Researcher: The target is a bacterial orotate phosphoribosyltransferase: MDKSDDRLLEVFKEHAVLRGDFTLTSGLKTSYYFDGRMVTLWPEGAYLIGKKILTIIMEAGAEAVGGMTMGADPIAAAVAVVSHLEGEPIPAFIVRSDVKGHGTQKRVEGPLKAGSKVAIVDDVITTGGSVLRAIDAVEAEGCRVVKVVVVLDRQQGGTEEIRRRGYDFAALLTADAEGEVRLA

The starting design is a 64-residue minibinder: GFSPEVRRGIERLLATAEEYGDEESADAARVALEADDQGFLRELYQDDIDRVAARLMFIVAASQ

Folding the sequences together gives this model.
């Protein structure tokens, strides 16, 4: 239990954190960046994240798991694979990014049944906007979001906004303002 | 929308993505710029921009 949590933290710090001297889009300086796919596409990272998220979303009663492409895709796939291996099948889906929208076209790809209870996942969030857009897409399909799970919460307001909108939320890891990553 | 300074930063990310052939990042930057043009709230697309910035920094670091 504690050892697998510590191991995920180690794998994240080893693969998903870039330290240096950088300039943000705002012109401000930062000493770090996080790329969640460096861990979600890493074999041990995918496995640990898939197992941990499966447990969380099963406790919430989720029948499917997905989120906004492309950060969610490896996570959803890993959960689906682990769910098959554990005999508790949970299919995955993908939400496409589409600013304009097209008539009645689906934004959701994959085996998602209308009216399902779903979990929404993502790798790294700041404001939570990508999660909220994914929620909007699945609710338009008549689904109910029963859990949101993210790998890293940068603690920049996203958690508060998701909870304010009435959604249950968990993070596996958090980062402070200095970029130090900890268990949530 | 994004502030003018942040919008210019996104345009630089787009240029970098194009330079390195990262079409996923380029597409995400274009979507964010289009959302800004349409008046969507910054908070809806900030996560996407943060991912683009991070991804491009990892790509640049690996190429050095």
């Amino acid at each position: 239990m504690d050892k697998s949590d510590d191991r995920l933290l180690e794998v994240f710090k080893e693969h998903a954190v870039l330290r240096g001297d950088f300039t943000l889009t705002s012109g401000l300086k930062t000493s770090y960046y996080f790329d969640g796919r460096m861990v979600t596409l890493w074999p041990e990272g995918a496995y640990l994240i898939g197992k941990k998220i499966l447990t969380i979303i099963m406790e919430a009663g989720a029948e499917a798991v997905g989120g906004m492409t492309m950060g969610a895709d490896p996570i959803a796939a890993a959960v689906a694979v682990v769910s098959h291996l554990e005999g508790e099948p949970i299919p995955a889906f993908i939400v496409r990014s589409d600013v304009k929208g097209h008539g009645t076209q689906k934004r959701v790809e994959g085996p998602l049944k209308a009216g399902s209870k779903v979990a929404i996942v993502d790798d790294v969030i700041t404001t939570g906007g990508s999660v909220l857009r994914a929620i909007d897409a699945v609710e338009a399909e008549g689904c109910r979001v029963v859990k949101v799970v993210v790998v890293l919460d940068r603690q920049q307001g996203g958690t508060e906004e998701i909870r304010r909108r009435g959604y249950d939320f968990a993070a596996l890891l958090t980062a402070d303002a200095e970029g130090e990553v900890r268990l949530a | 929308g994004f502030s003018p300074e942040v919008r210019r930063g996104i345009e630089r990310l787009l240029a970098t993505a194009e330079e390195y052939g990262d079409e996923e990042s380029a597409d995400a930057a274009r979507v964010a710029l289009e959302a800004d043009d349409q008046g969507f709230l910054r908070e809806l697309y900030q996560d996407d921009i943060d991912r683009v910035a991070a991804r491009l920094m990892f790509i640049v670091a690996a190429s050095q």

How does it sit?

Modeller: Every structure and outcome here is computed, not measured. Binder helix 3 supplies most of the interface. Its D47 hydrogen-bonds along target T126 to S130, R51 pairs with target D122 and D123, and F58 nestles against a patch including target V17, L18 and M38.

Researcher: What do the binder substitutions D50P, M57Q and A61V do?

Modeller: Together they are computed to be strongly unfavorable, leaving no reliable pose. In helix 3, D50 hydrogen-bonds to target T126, M57 lies against target F22 and Y33, and A61 meets target L18. Proline cannot make that hydrogen bond and may distort the helix.

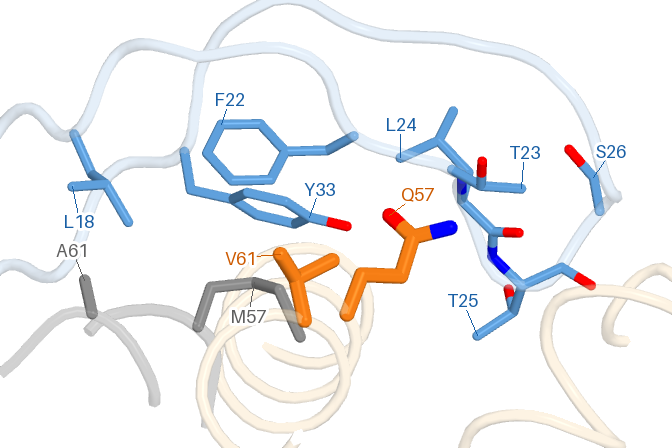
M57Q and A61V near target L18, F22 and Y33, with old side chains gray, new ones orange and target residues blue. Only one of the repeated predictions is pictured each time, with dashes for its possible hydrogen bonds; a bond that most other predictions lack is treated as absent in the text.

Researcher: And R51K with M57Q?

Modeller: This pair is computed to be favorable and becomes the running best. Lysine keeps the salt bridges to target D122 and D123 but loses arginine's hydrogen bond to target V124's backbone. Glutamine still rests against target F22 and Y33, suggesting that M57Q alone does not explain the previous trial.

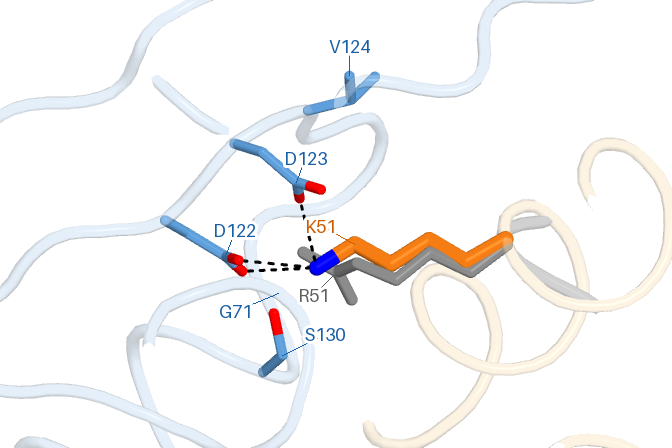
R51K beside target D122, D123 and V124.

Researcher: What about E24L, Q38Y and F40L?

Modeller: They are computed to be very unfavorable, and the binder's placement becomes uncertain. Leucine cannot reproduce the salt bridge from E24, in helix 2, to target R37. That may matter most, since Q38 and F40 only graze target V99.

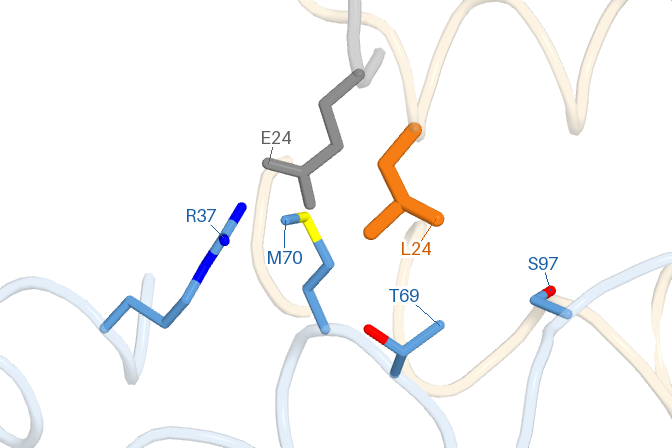
E24L near target R37 and M70.

Researcher: V31N, E34F and Y45E?

Modeller: The trial is computed to be highly unfavorable, with no dependable pose. V31 and Y45 both lean on target V99, so more polar replacements may spoil hydrophobic packing. E34, in helix 2, only brushes target K100.

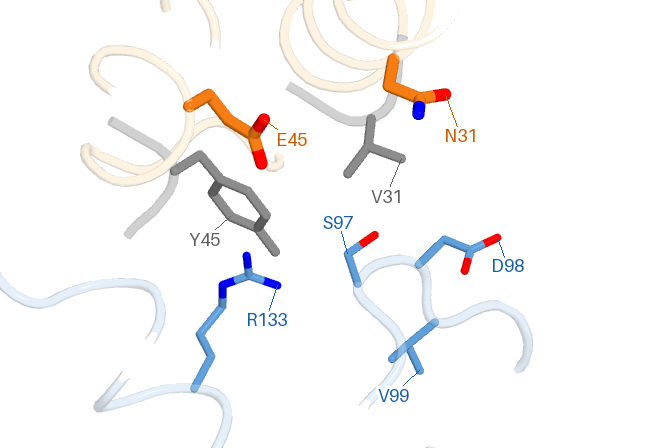
Y45E and V31N near target D98, V99 and R133.

Researcher: How do V6E, E43L and K51R fare?

Modeller: This combination is computed to be strongly unfavorable. Position 6, in helix 1, loses target T25 and S26. L43 keeps the backbone hydrogen bond to target T127 but not the packing. Arginine regains target V124's backbone while losing the bridge to target D122, so lysine may fit this acidic spot better.

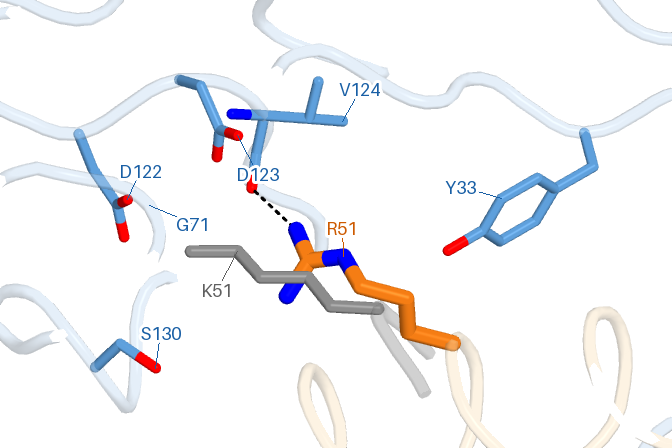
K51R beside target D122, D123 and V124.

Researcher: F40I with A53L?

Modeller: The pair is computed to be very unfavorable, and no clear pose emerges. Loop residue F40 hardly meets the target, whereas A53 sits against target Y33, where leucine may be too bulky.

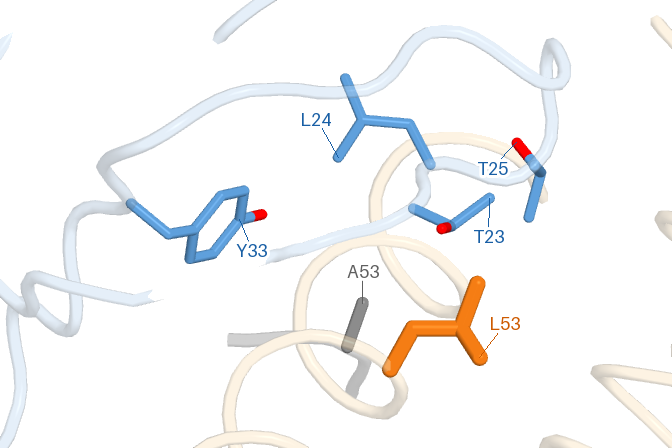
A53L near target L24, T25 and Y33.

Researcher: What happens with Y45R, D47E and Q57A?

Modeller: These helix 3 substitutions are computed to be highly unfavorable, leaving the pose unresolved. D47's carboxylate accepts hydrogen bonds from backbone and hydroxyl groups along target T126 to S130, and glutamate may be too long. Arginine replaces a tyrosine touching positively charged target R133, while alanine offers target F22 and Y33 less surface.

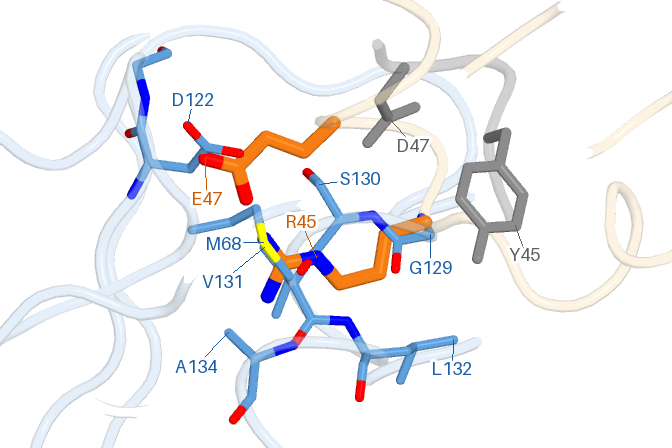
D47E and Y45R near target D122, G129 and S130.

Researcher: A32I, Q57M and V60I?

Modeller: The set is computed to be strongly unfavorable, with no trustworthy placement. Contacts do not explain it: A32 and V60 lack steady target partners, and methionine fits target F22 and Y33 in the starting design.

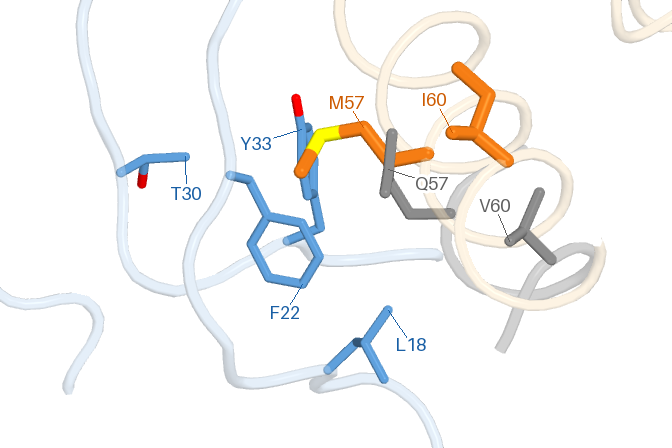
Q57M and V60I near target L18, F22 and Y33.

Researcher: And E43H, I49Q and R55W?

Modeller: These are computed to be very unfavorable, and the pose is uncertain. In helix 3, E43 contacts target T127 and I49 skims target T25. Replacing R55 removes a like charge near target R37, but tryptophan may be hard to accommodate.

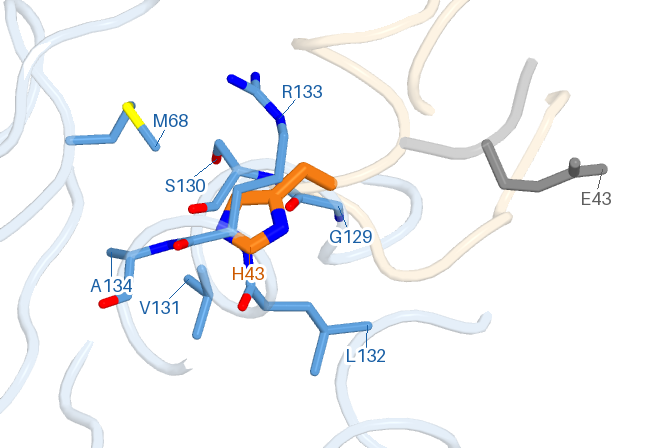
E43H near target G129, S130 and R133.

Researcher: E18R with A32I?

Modeller: That trial is computed to be highly unfavorable and yields no reliable pose. Neither original residue steadily touches the target. Since A32I recurs in unfavorable variants, it may disturb the binder's fold around helix 2, though no trial isolates it.

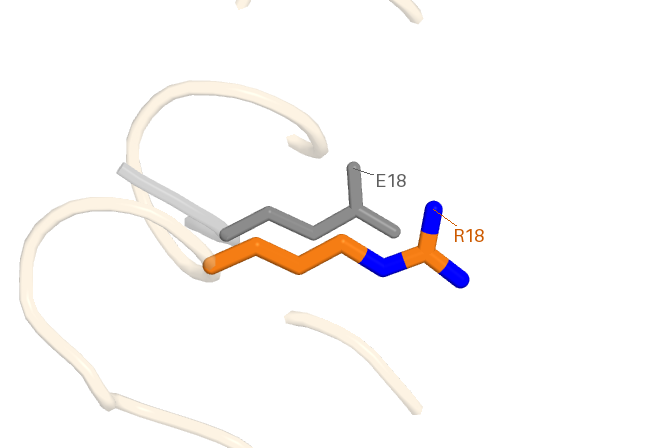
E18R, with no target residue near enough to draw.

Researcher: What about I10V, E43A and V60I?

Modeller: They are computed to be favorable and join the running best. A43 loses packing against target T127 but keeps the backbone hydrogen bond, which needs no long side chain. V10 still grazes target T25, and I60 has no steady partner. Elsewhere, binder V6 loses target T25 and S26, while binder D47 gains packing against target S130 and a hydrogen bond to its backbone, which may explain the improvement.

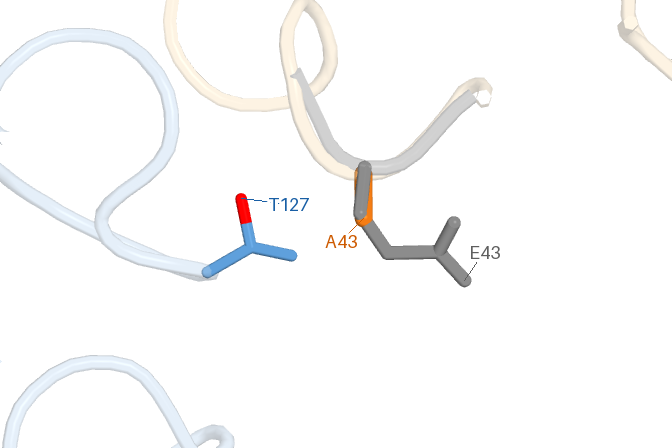
E43A beside target T127.

Researcher: L13E, L44H and D48H?

Modeller: Together they are computed to be strongly unfavorable, without a dependable pose. L13, in helix 1, rests on target T25. L44 lies against target R133 and D48 forms a salt bridge with it, a possibly important pairing that histidine cannot supply.

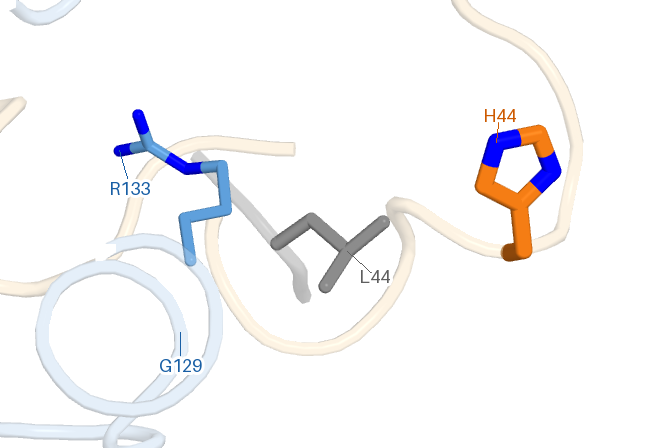
L44H near target G129 and R133.

Researcher: How about K51R, A54S and Q57A?

Modeller: This variant is computed to be very unfavorable, and its placement is unclear. Arginine again replaces the lysine at target D122 and D123. Polar serine at 54 and a shorter side chain at 57 may also pack less well against target Y33.

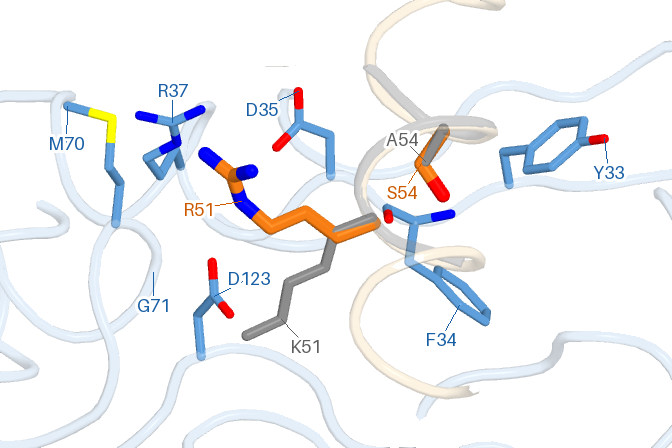
K51R and A54S near target Y33, D35 and D123.

Researcher: E5Q, F40E and R42Q?

Modeller: The combination is computed to be favorable and is carried forward. Q5 only brushes target T25 and S26, where E5 lies against S26. Binder positions 40 and 45 lose target V99, and position 42 has no steady partner before or after. These thinner contacts do not explain the gain.

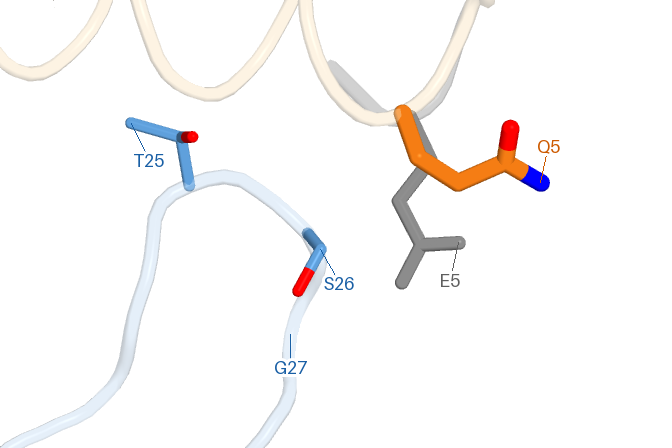
E5Q near target T25, S26 and G27.

Researcher: D48L with F58V?

Modeller: They are computed to be highly unfavorable, leaving no clear pose. Leucine cannot form the salt bridge to target R133, and valine is probably too small to cover target A16, V17, L18, D35 and M38 as phenylalanine does.

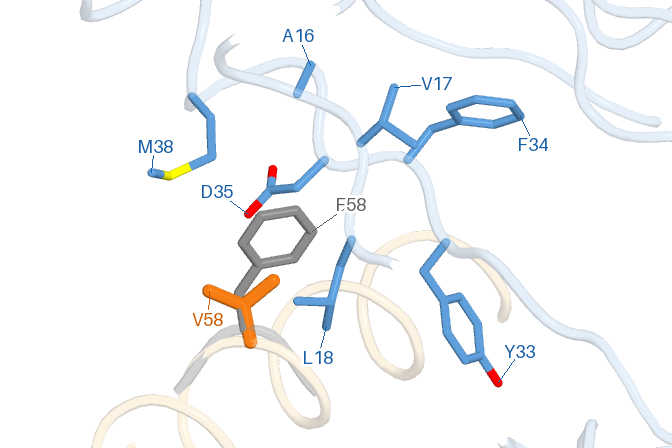
F58V near target V17, L18 and M38.

Researcher: And D47G with A54F?

Modeller: The pair is computed to be strongly unfavorable. Glycine replaces D47's network with just a backbone hydrogen bond to target T127. F54 reaches beyond target Y33 to F22, L24 and T30, but the pose shifts and binder D50 loses target T126. The added packing apparently cannot offset the polar losses.

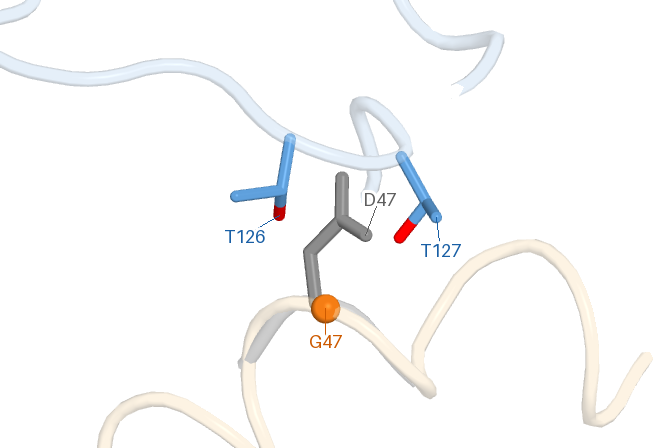
D47G beside target T126 and T127.

Researcher: Which design is best overall?

Modeller: The one carrying E5Q, I10V, F40E, R42Q, E43A, R51K, M57Q and V60I is computed to be far more favorable than the start, with a confidently predicted interface: GFSPQVRRGVERLLATAEEYGDEESADAARVALEADDQGELQALYQDDIDKVAARLQFIIAASQ

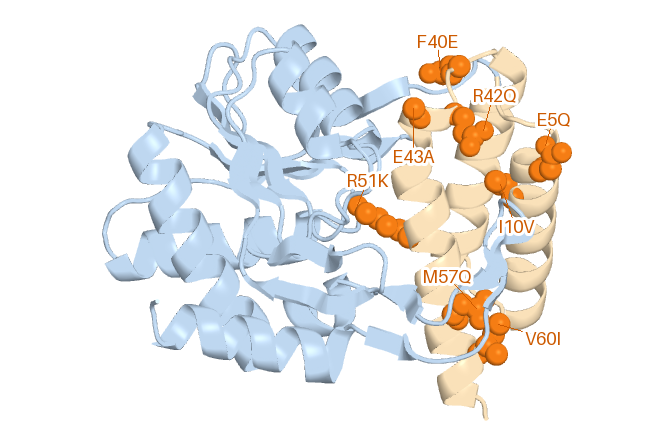
The final complex, with the target pale blue, the binder pale orange and substituted side chains as orange spheres.

Researcher: What does this target want from a binder?

Modeller: The predictions favor a helix anchored by aspartate at 47, hydrogen-bonding along target T126 to S130. Around it they favor lysine at 51 for target D122 and D123, aspartate at 50 for target T126, and acidic residues at 48 and 24 for target R133 and R37, respectively. Farther along, they favor alanines at 53 and 54 against target Y33, glutamine at 57 against target F22 and Y33, and phenylalanine at 58 on the largely hydrophobic patch around target L18.

They argue against lengthening or removing the side chain at 47, dropping those salt bridges, adding bulk beside target Y33, shrinking F58 or putting proline in helix 3. Because the substitutions come in groups, each single-position preference remains an inference.